Side-chain swaps in a nanobody against a Clostridium Cro/CI regulator

A phenylalanine on a helix, amid isoleucines, valines and a leucine, marks the binding site on this target, a Cro/CI family transcriptional regulator from Clostridium. All structures and outcomes here are computed predictions, untested by experiment.

Target sequence: MLKNKRLKLNLSIEELSIKLNIKEDYLRKLEDYPNTCDPDINLIIKLSKALKLNPVKVFLFFVEHIKKQDK

Starting nanobody: QVQLVETGGGLVQPGGSLRLSCTASGYTYGTYVSNWVRQAPGKGLEWLSGILDINGVIYYVDSVKGRFTISRDNAKNTLYLQMNSLQPDDTAVYFCARVEIRTRGSRWRIYWGQGTQVTVSS

Predicted complex (target, then binder):
């Protein structure tokens, strides 16, 4: 979801990583291995603004790894 | 320790309405997203809607948008889901979930309710 939206906006990894003030490798991890990431609220808001997404939708992209534990 | 209790489930005819409630206790400081999630028989979890606590921004998945309304009453520490135009494929156990978005170096934490059954059948 995040990678496809970035590509649709014609943003490179370099361009988006600068907008987010994060390392390029971390941005690749956010896009490719979201189940290994727990971004803080500031990064979620920055992602939502840079990718023109609802911040709760961005949140939902990441929360799926947490549900692997039984209730 | 955060505890969540859902109420309001039951049996309803197609086209009917139900209102679910989720009352939280044991609240701790932090940034939360408050969510409704459902699990249909034999299916995985479907995250339907959420409210981001700090700014009140709401999201709905397309399957419920226009039919379901999430809201909250902060004085009662209660999250609501108004479900209208219910159809048989809305049959599921409905859970409230509060997710604490941790700052710096901490894993996110999910608090789940026990769930409430909603059955839509003629």
């Amino acid at each position: 979801m995040l990678k496809n939206k970035r590509l649709k906006l014609n943003l490179s990894i370099e361009e988006l990583s600068i907008k987010l003030n994060i390392k390029e490798d971390y941005l690749r991890k956010l896009e490719d291995y979201p189940n290994t990431c727990d971004p803080d609220i500031n990064l979620i808001i920055k992602l939502s603004k840079a990718l023109k997404l609802n911040p709760v939708k961005v949140f939902l992209f990441f929360v799926e790894h947490i549900k692997k534990q039984d209730k | 320790q955060v505890q969540l209790v859902e109420t309001g489930g039951g049996l309803v005819q197609p086209g009917g309405s139900l209102r679910l409630s989720c009352t939280a206790s044991g609240y701790t400081y932090g940034t939360y997203v408050s969510n409704w999630v459902r699990q249909a028989p034999g299916k995985g979890l479907e995250w339907l809607s959420g409210i981001l606590d700090i700014n009140g921004v709401i999201y709905y998945v397309d399957s419920v948008k226009g039919r379901f309304t999430i809201s909250r009453d902060n004085a009662k520490n209660t999250l609501y889901l108004q479900m209208n135009s219910l159809q048989p494929d809305d049959t599921a156990v409905y859970f409230c979930a509060r997710v604490e978005i941790r700052t710096r170096g901490s894993r996110w934490r999910i608090y789940w309710g026990q769930g409430t059954q909603v059955t839509v059948s003629s």

Numbering is sequential along each chain and follows no antibody scheme. At the start, that phenylalanine, target F59, meets the binder's V33 in CDR1 and V99, I101 and W108 in CDR3. CDR2 lies against target I41 and the stretch from N54 to L60, while binder R107 forms a salt bridge with target D38.

The first variant, R102G/T103E, changes two CDR3 residues that graze target D40. It is a poorer predicted binder than the start and has no reliable pose. Removing a positive charge and adding a negative one beside an aspartate may be unfavorable.

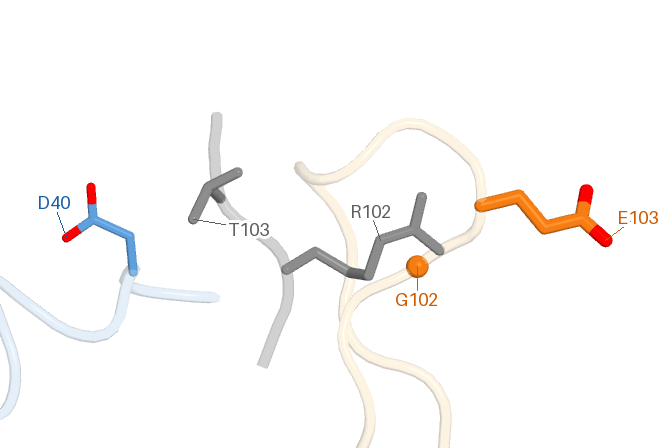
R102G/T103E overlaid on the earlier pose near target D40, with old side chains gray, new ones orange and target residues blue. Each close-up shows one of several predicted models, with close polar atoms joined by dashes; the text counts only contacts that most of the models share.

T31V/V57E alters a CDR1 threonine resting on target I41 and a CDR2 valine resting on target P55. The modelled interface deteriorates. Neither new residue holds a contact, the pose shifts, and binder I58 loses its backbone hydrogen bond to target N54. Glutamate probably suits the nonpolar proline poorly, though either swap could be responsible.

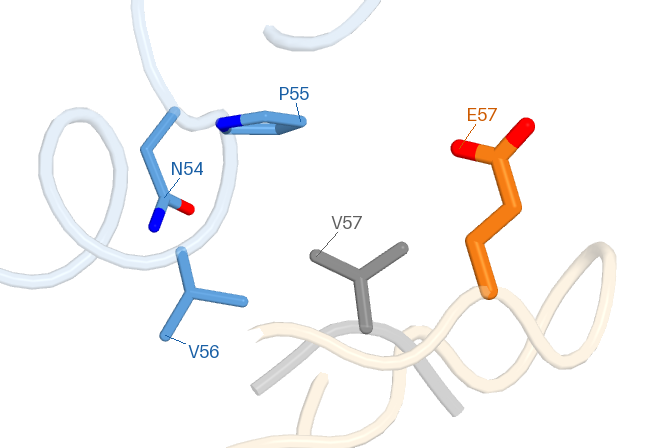
V57E beside target N54, P55 and V56.

In S106D/W108P, the CDR3 serine only brushes target D38, but the tryptophan spreads across target D38, P39, I44, F59, F62, V63 and I66 and hydrogen bonds to the P39 backbone. The variant is far inferior by the score and cannot be placed with confidence. Proline offers neither the broad ring nor its hydrogen bond donor, and the added aspartate may repel target D38.

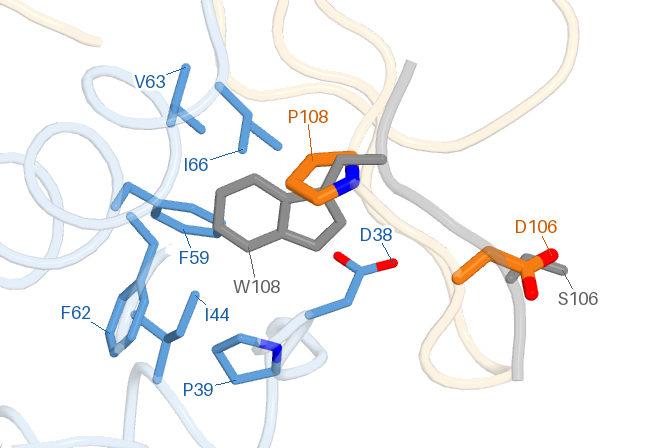
S106D/W108P with target D38, P39, I44, F59 and F62.

N35W/R102H replaces a CDR1 asparagine lightly touching target F59 and L60, along with the arginine near target D40. The score is essentially unchanged, and the starting design stays. Binder W35 lies against target V56 and L60, while H102 has no lasting contact, so the added packing brings no net benefit.

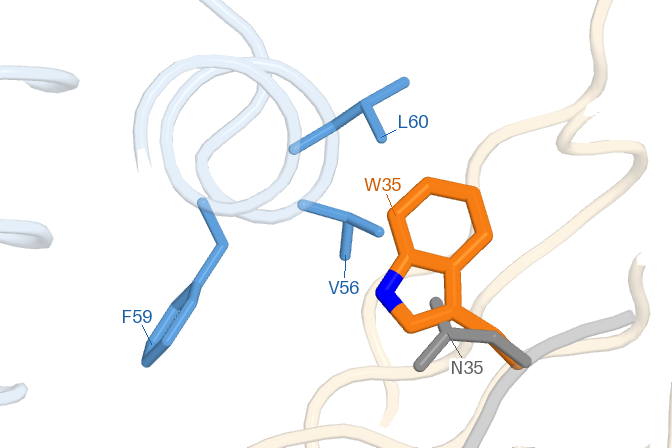
N35W with target V56, F59 and L60.

N55L/I58E/R104G combines two CDR2 swaps with one in CDR3. Of the old residues, only I58 has a steady contact, its backbone bond to target N54. The modelled interface improves, making this the best design so far. Binder L55 reaches target I45, E58 keeps the backbone bond, and G104 stays clear. The new hydrophobic contact may help, but its effect is not isolated.

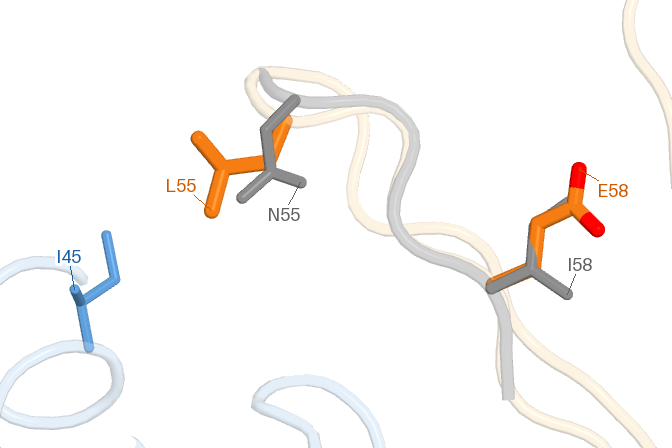
N55L/I58E with target I45.

On that background, N35M/I54Y changes the asparagine near target F59 and L60 and a CDR2 isoleucine that now only grazes target I41. The result is a poorer predicted binder. Binder M35 meets target L60, Y54 merely skims target I41 and I45, and framework residues F95 and W112 lose target K68. The larger ring apparently finds little useful packing.

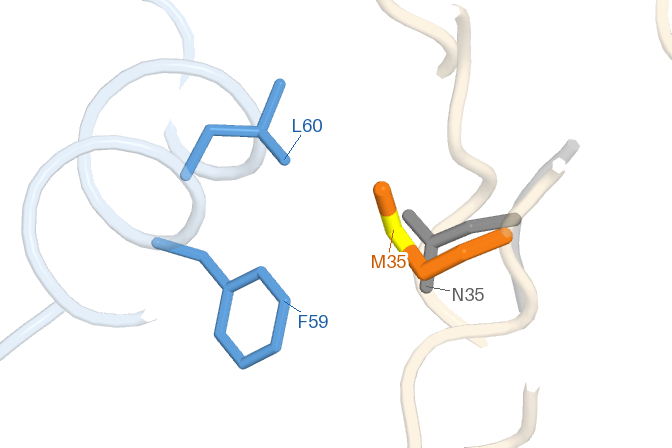
N35M beside target F59 and L60.

G104S/I110Y acts on CDR3, where the glycine has no steady partner and the isoleucine lies against target I66. This variant is far superior by the score, and both swaps are kept. Binder S104 brushes target D40, Y110 brushes target V63, and binder I54 settles back onto target I41. These modest contacts do not explain so large a gain.

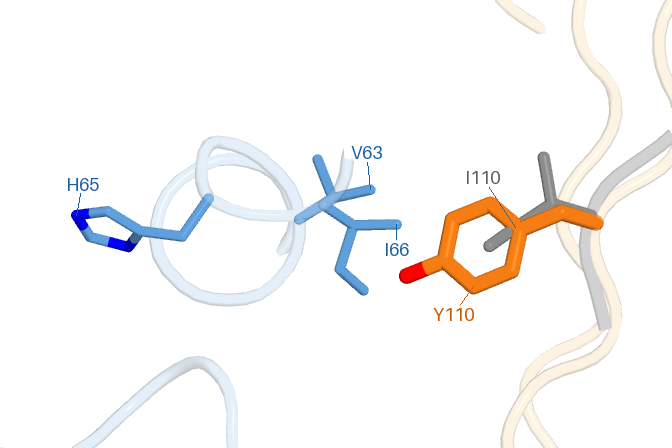
I110Y with target V63, H65 and I66.

L55N/R102G removes the leucine on target I45 and the arginine skimming target P39 and D40. The modelled interface deteriorates sharply, leaving no dependable pose. Asparagine at 55 allowed a pose in the starting design, whereas both variants containing G102 lack one, which suggests that glycine there loosens CDR3.

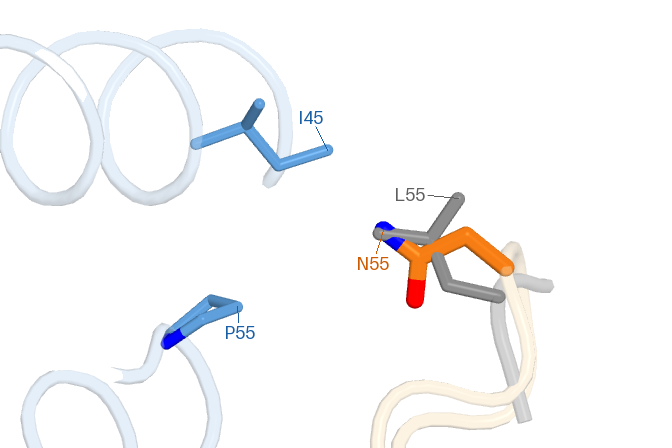
L55N near target I45 and P55.

L52V/Y59W changes two CDR2 residues: the leucine contacts target I41 and P55, and the tyrosine covers target N54, V56, K57 and L60. By the score, the variant is inferior. Binder V52 sits on target P55 and V56, W59 misses target K57, and binder positions 52 and 54 both lose target I41. Valine may be too short to reach it.

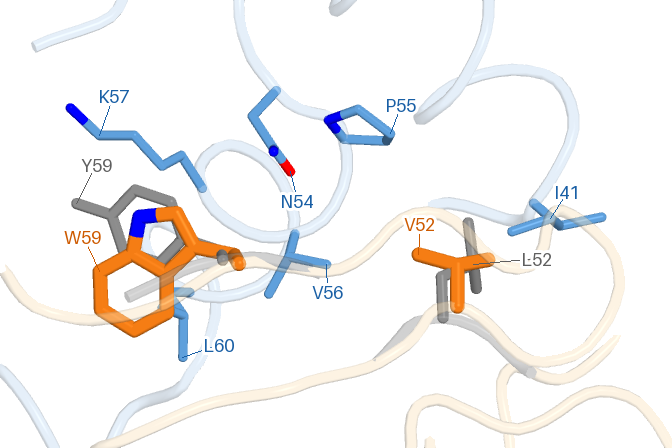
L52V/Y59W with target I41, P55, V56, K57 and L60.

V33L/L55W enlarges the CDR1 valine on target F59 and the CDR2 leucine on target I45. Predicted binding is much poorer, and no trustworthy pose emerges. Crowding at either position is a plausible cause.

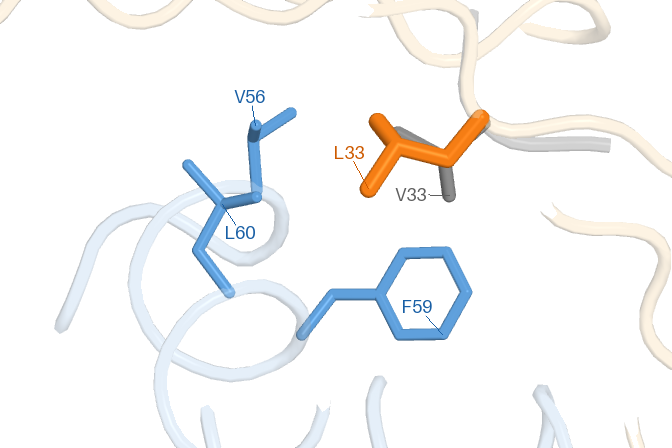
V33L with target V56, F59 and L60.

D53N/E58I replaces two CDR2 acids, the first without a steady contact and the second bonded through its backbone to target N54. The modelled interface improves, and this becomes the best design so far. Binder N53 remains unengaged and I58 retains the bond. Binder V57 gains target V56, although L52 loses target P55 and L55 loses target I45. The contacts give no clear explanation, but shedding negative charge beside a largely nonpolar surface may help.

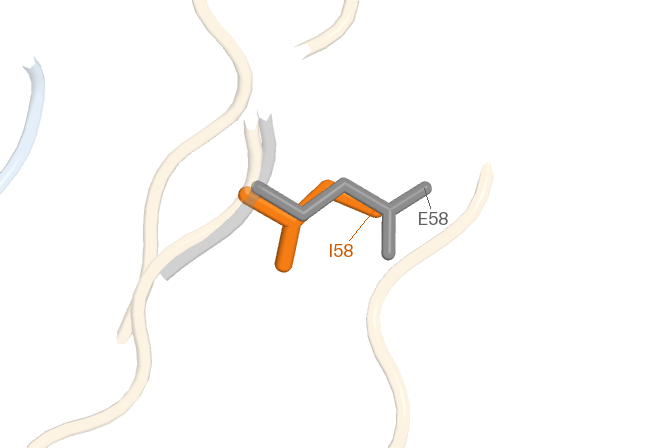
E58I in the binder.

I58V/Y110P changes that same backbone-bonded position and the CDR3 tyrosine, which now skims target F62, V63 and E64. The variant is about level by the score and is not carried forward. Binder V58 keeps the bond, as expected of a main-chain interaction, and P110 rests on target I66. An aromatic ring at 110 seems dispensable here.

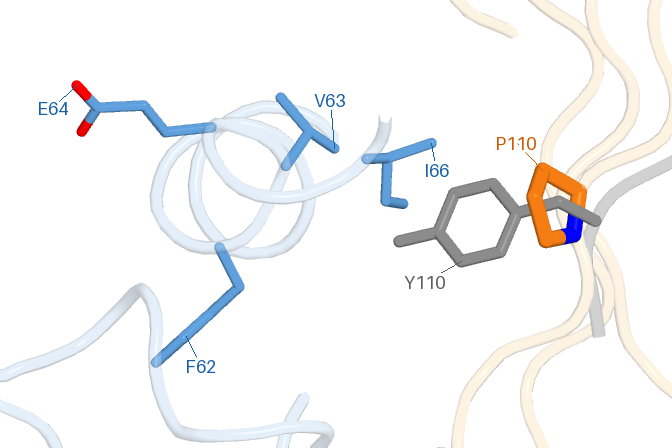
Y110P with target F62, V63, E64 and I66.

L52I/W108F alters the leucine on target I41 and the tryptophan lying between target P39 and F59. The pair gives a poorer predicted binder. Binder I52 moves to target P55 and V56. F108 keeps a backbone bond to target D38 but loses target I44, F62 and the hydrogen bond to P39. The smaller ring, lacking an NH, probably fits less well, though the branched isoleucine may also cost something.

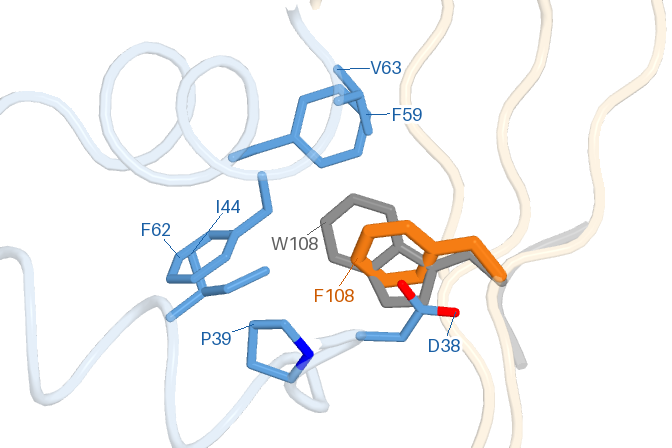
W108F with target D38, P39, I44, F59, F62 and V63.

G50A/L52R/S104R involves a CDR2 glycine grazing target V56, the leucine on target I41 and the serine near target D40. The modelled interface deteriorates greatly, with no reliable placement. A charged side chain at 52, in hydrophobic surroundings, is a likely contributor.

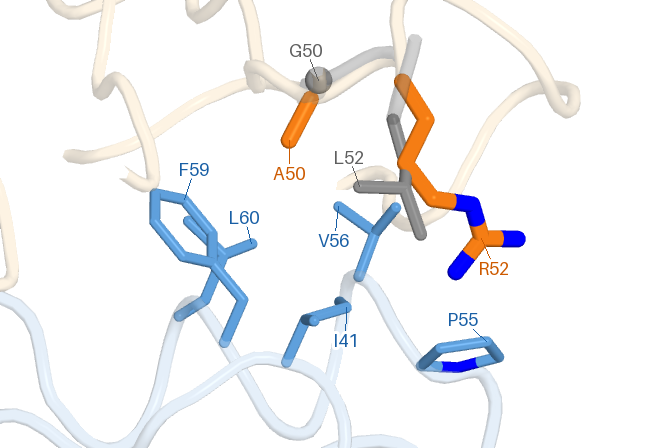
G50A/L52R overlaid on the earlier pose near target I41, P55, V56 and F59.

L52K/V99T/S106N replaces the same leucine, the CDR3 valine on target F59 and the serine beside target D38. It is far inferior by the score, and its pose is uncertain. This again fits a cost for charge at 52, although making position 99 polar against the phenylalanine could also hurt.

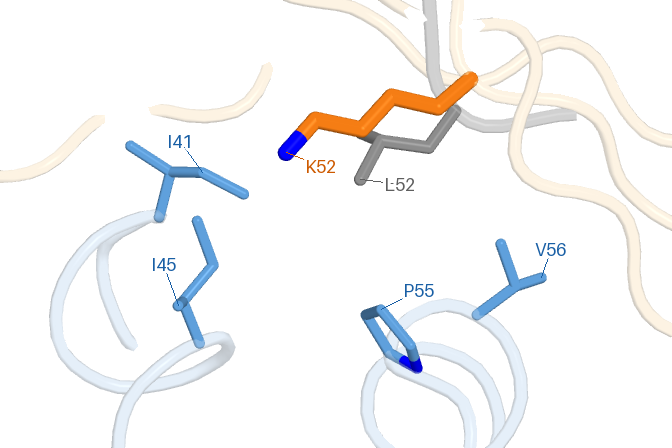
L52K overlaid on the earlier pose near target I41, I45, P55 and V56.

Y59F/S104T removes the hydroxyl from the tyrosine on target N54, V56, K57 and L60 and adds a methyl to the serine near target D40. Predicted binding hardly changes, and neither swap is kept. Binder F59 covers the same residues, while T104 has no steady partner. The ring, more than its hydroxyl, appears to do the work.

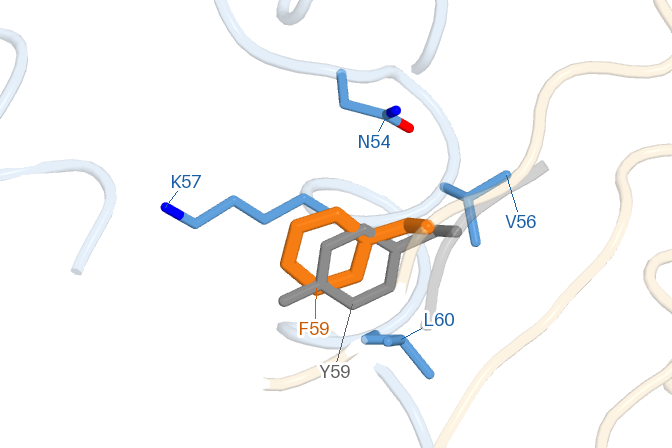
Y59F with target N54, V56, K57 and L60.

R102A/R107K/Y110M changes the CDR3 arginine near target D40, the arginine paired with target D38 and the tyrosine skimming target F62 to E64. The variant is a far poorer predicted binder. Binder A102 grazes target D40 and I41, M110 meets target I66, and K107 touches target D38 without a salt bridge. Losing that bridge may matter, as may shrinking residue 102.

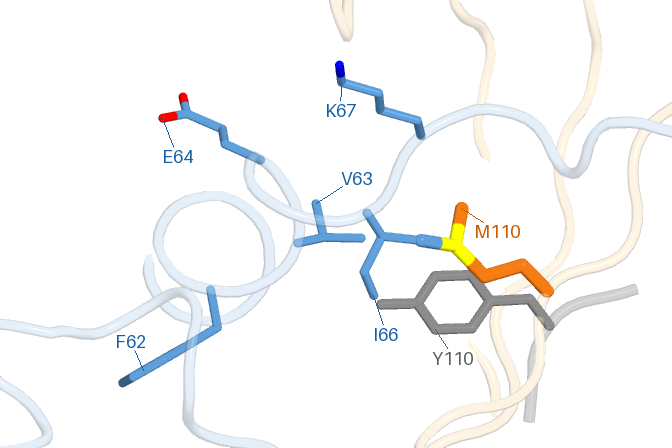
Y110M with target F62, V63, E64 and I66.

The best design overall is the one produced by D53N/E58I. It differs from the start by D53N/N55L/R104S/I110Y, is far superior by the score, and has a confidently predicted interface.

Final nanobody: QVQLVETGGGLVQPGGSLRLSCTASGYTYGTYVSNWVRQAPGKGLEWLSGILNILGVIYYVDSVKGRFTISRDNAKNTLYLQMNSLQPDDTAVYFCARVEIRTSGSRWRYYWGQGTQVTVSS

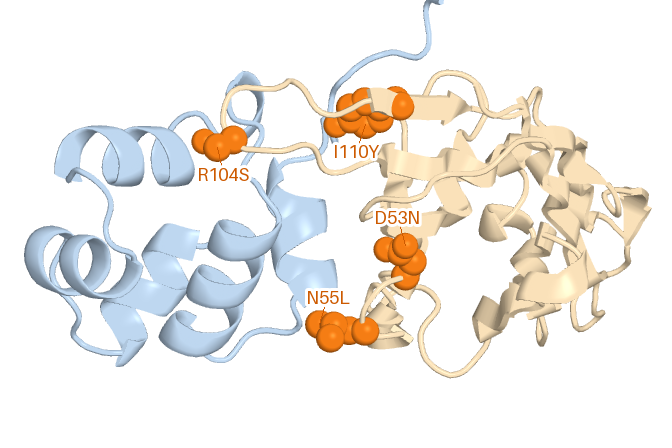
The final complex, with the target pale blue, the binder pale orange and side chains that differ from the start as orange spheres.

The predictions favor a closely fitted hydrophobic face: binder V33, V99 and I101 on target F59, and binder T31, L52 and I54 on target I41. They favor tryptophan at binder 108 for its broad packing and hydrogen bond to target P39, arginine at 107 opposite target D38, and tyrosine or phenylalanine at binder 59. Binder position 58 bonds through its backbone and accepts several side chains. N53, L55, S104 and Y110 accompany the binder's gains, though no swap is tested alone. With the same caution, the predictions argue against charge or beta branching at binder 52, glycine or alanine at 102, a smaller residue at 108, extra bulk at 33, 54 or 55, and new acids facing target D38, D40 or P55.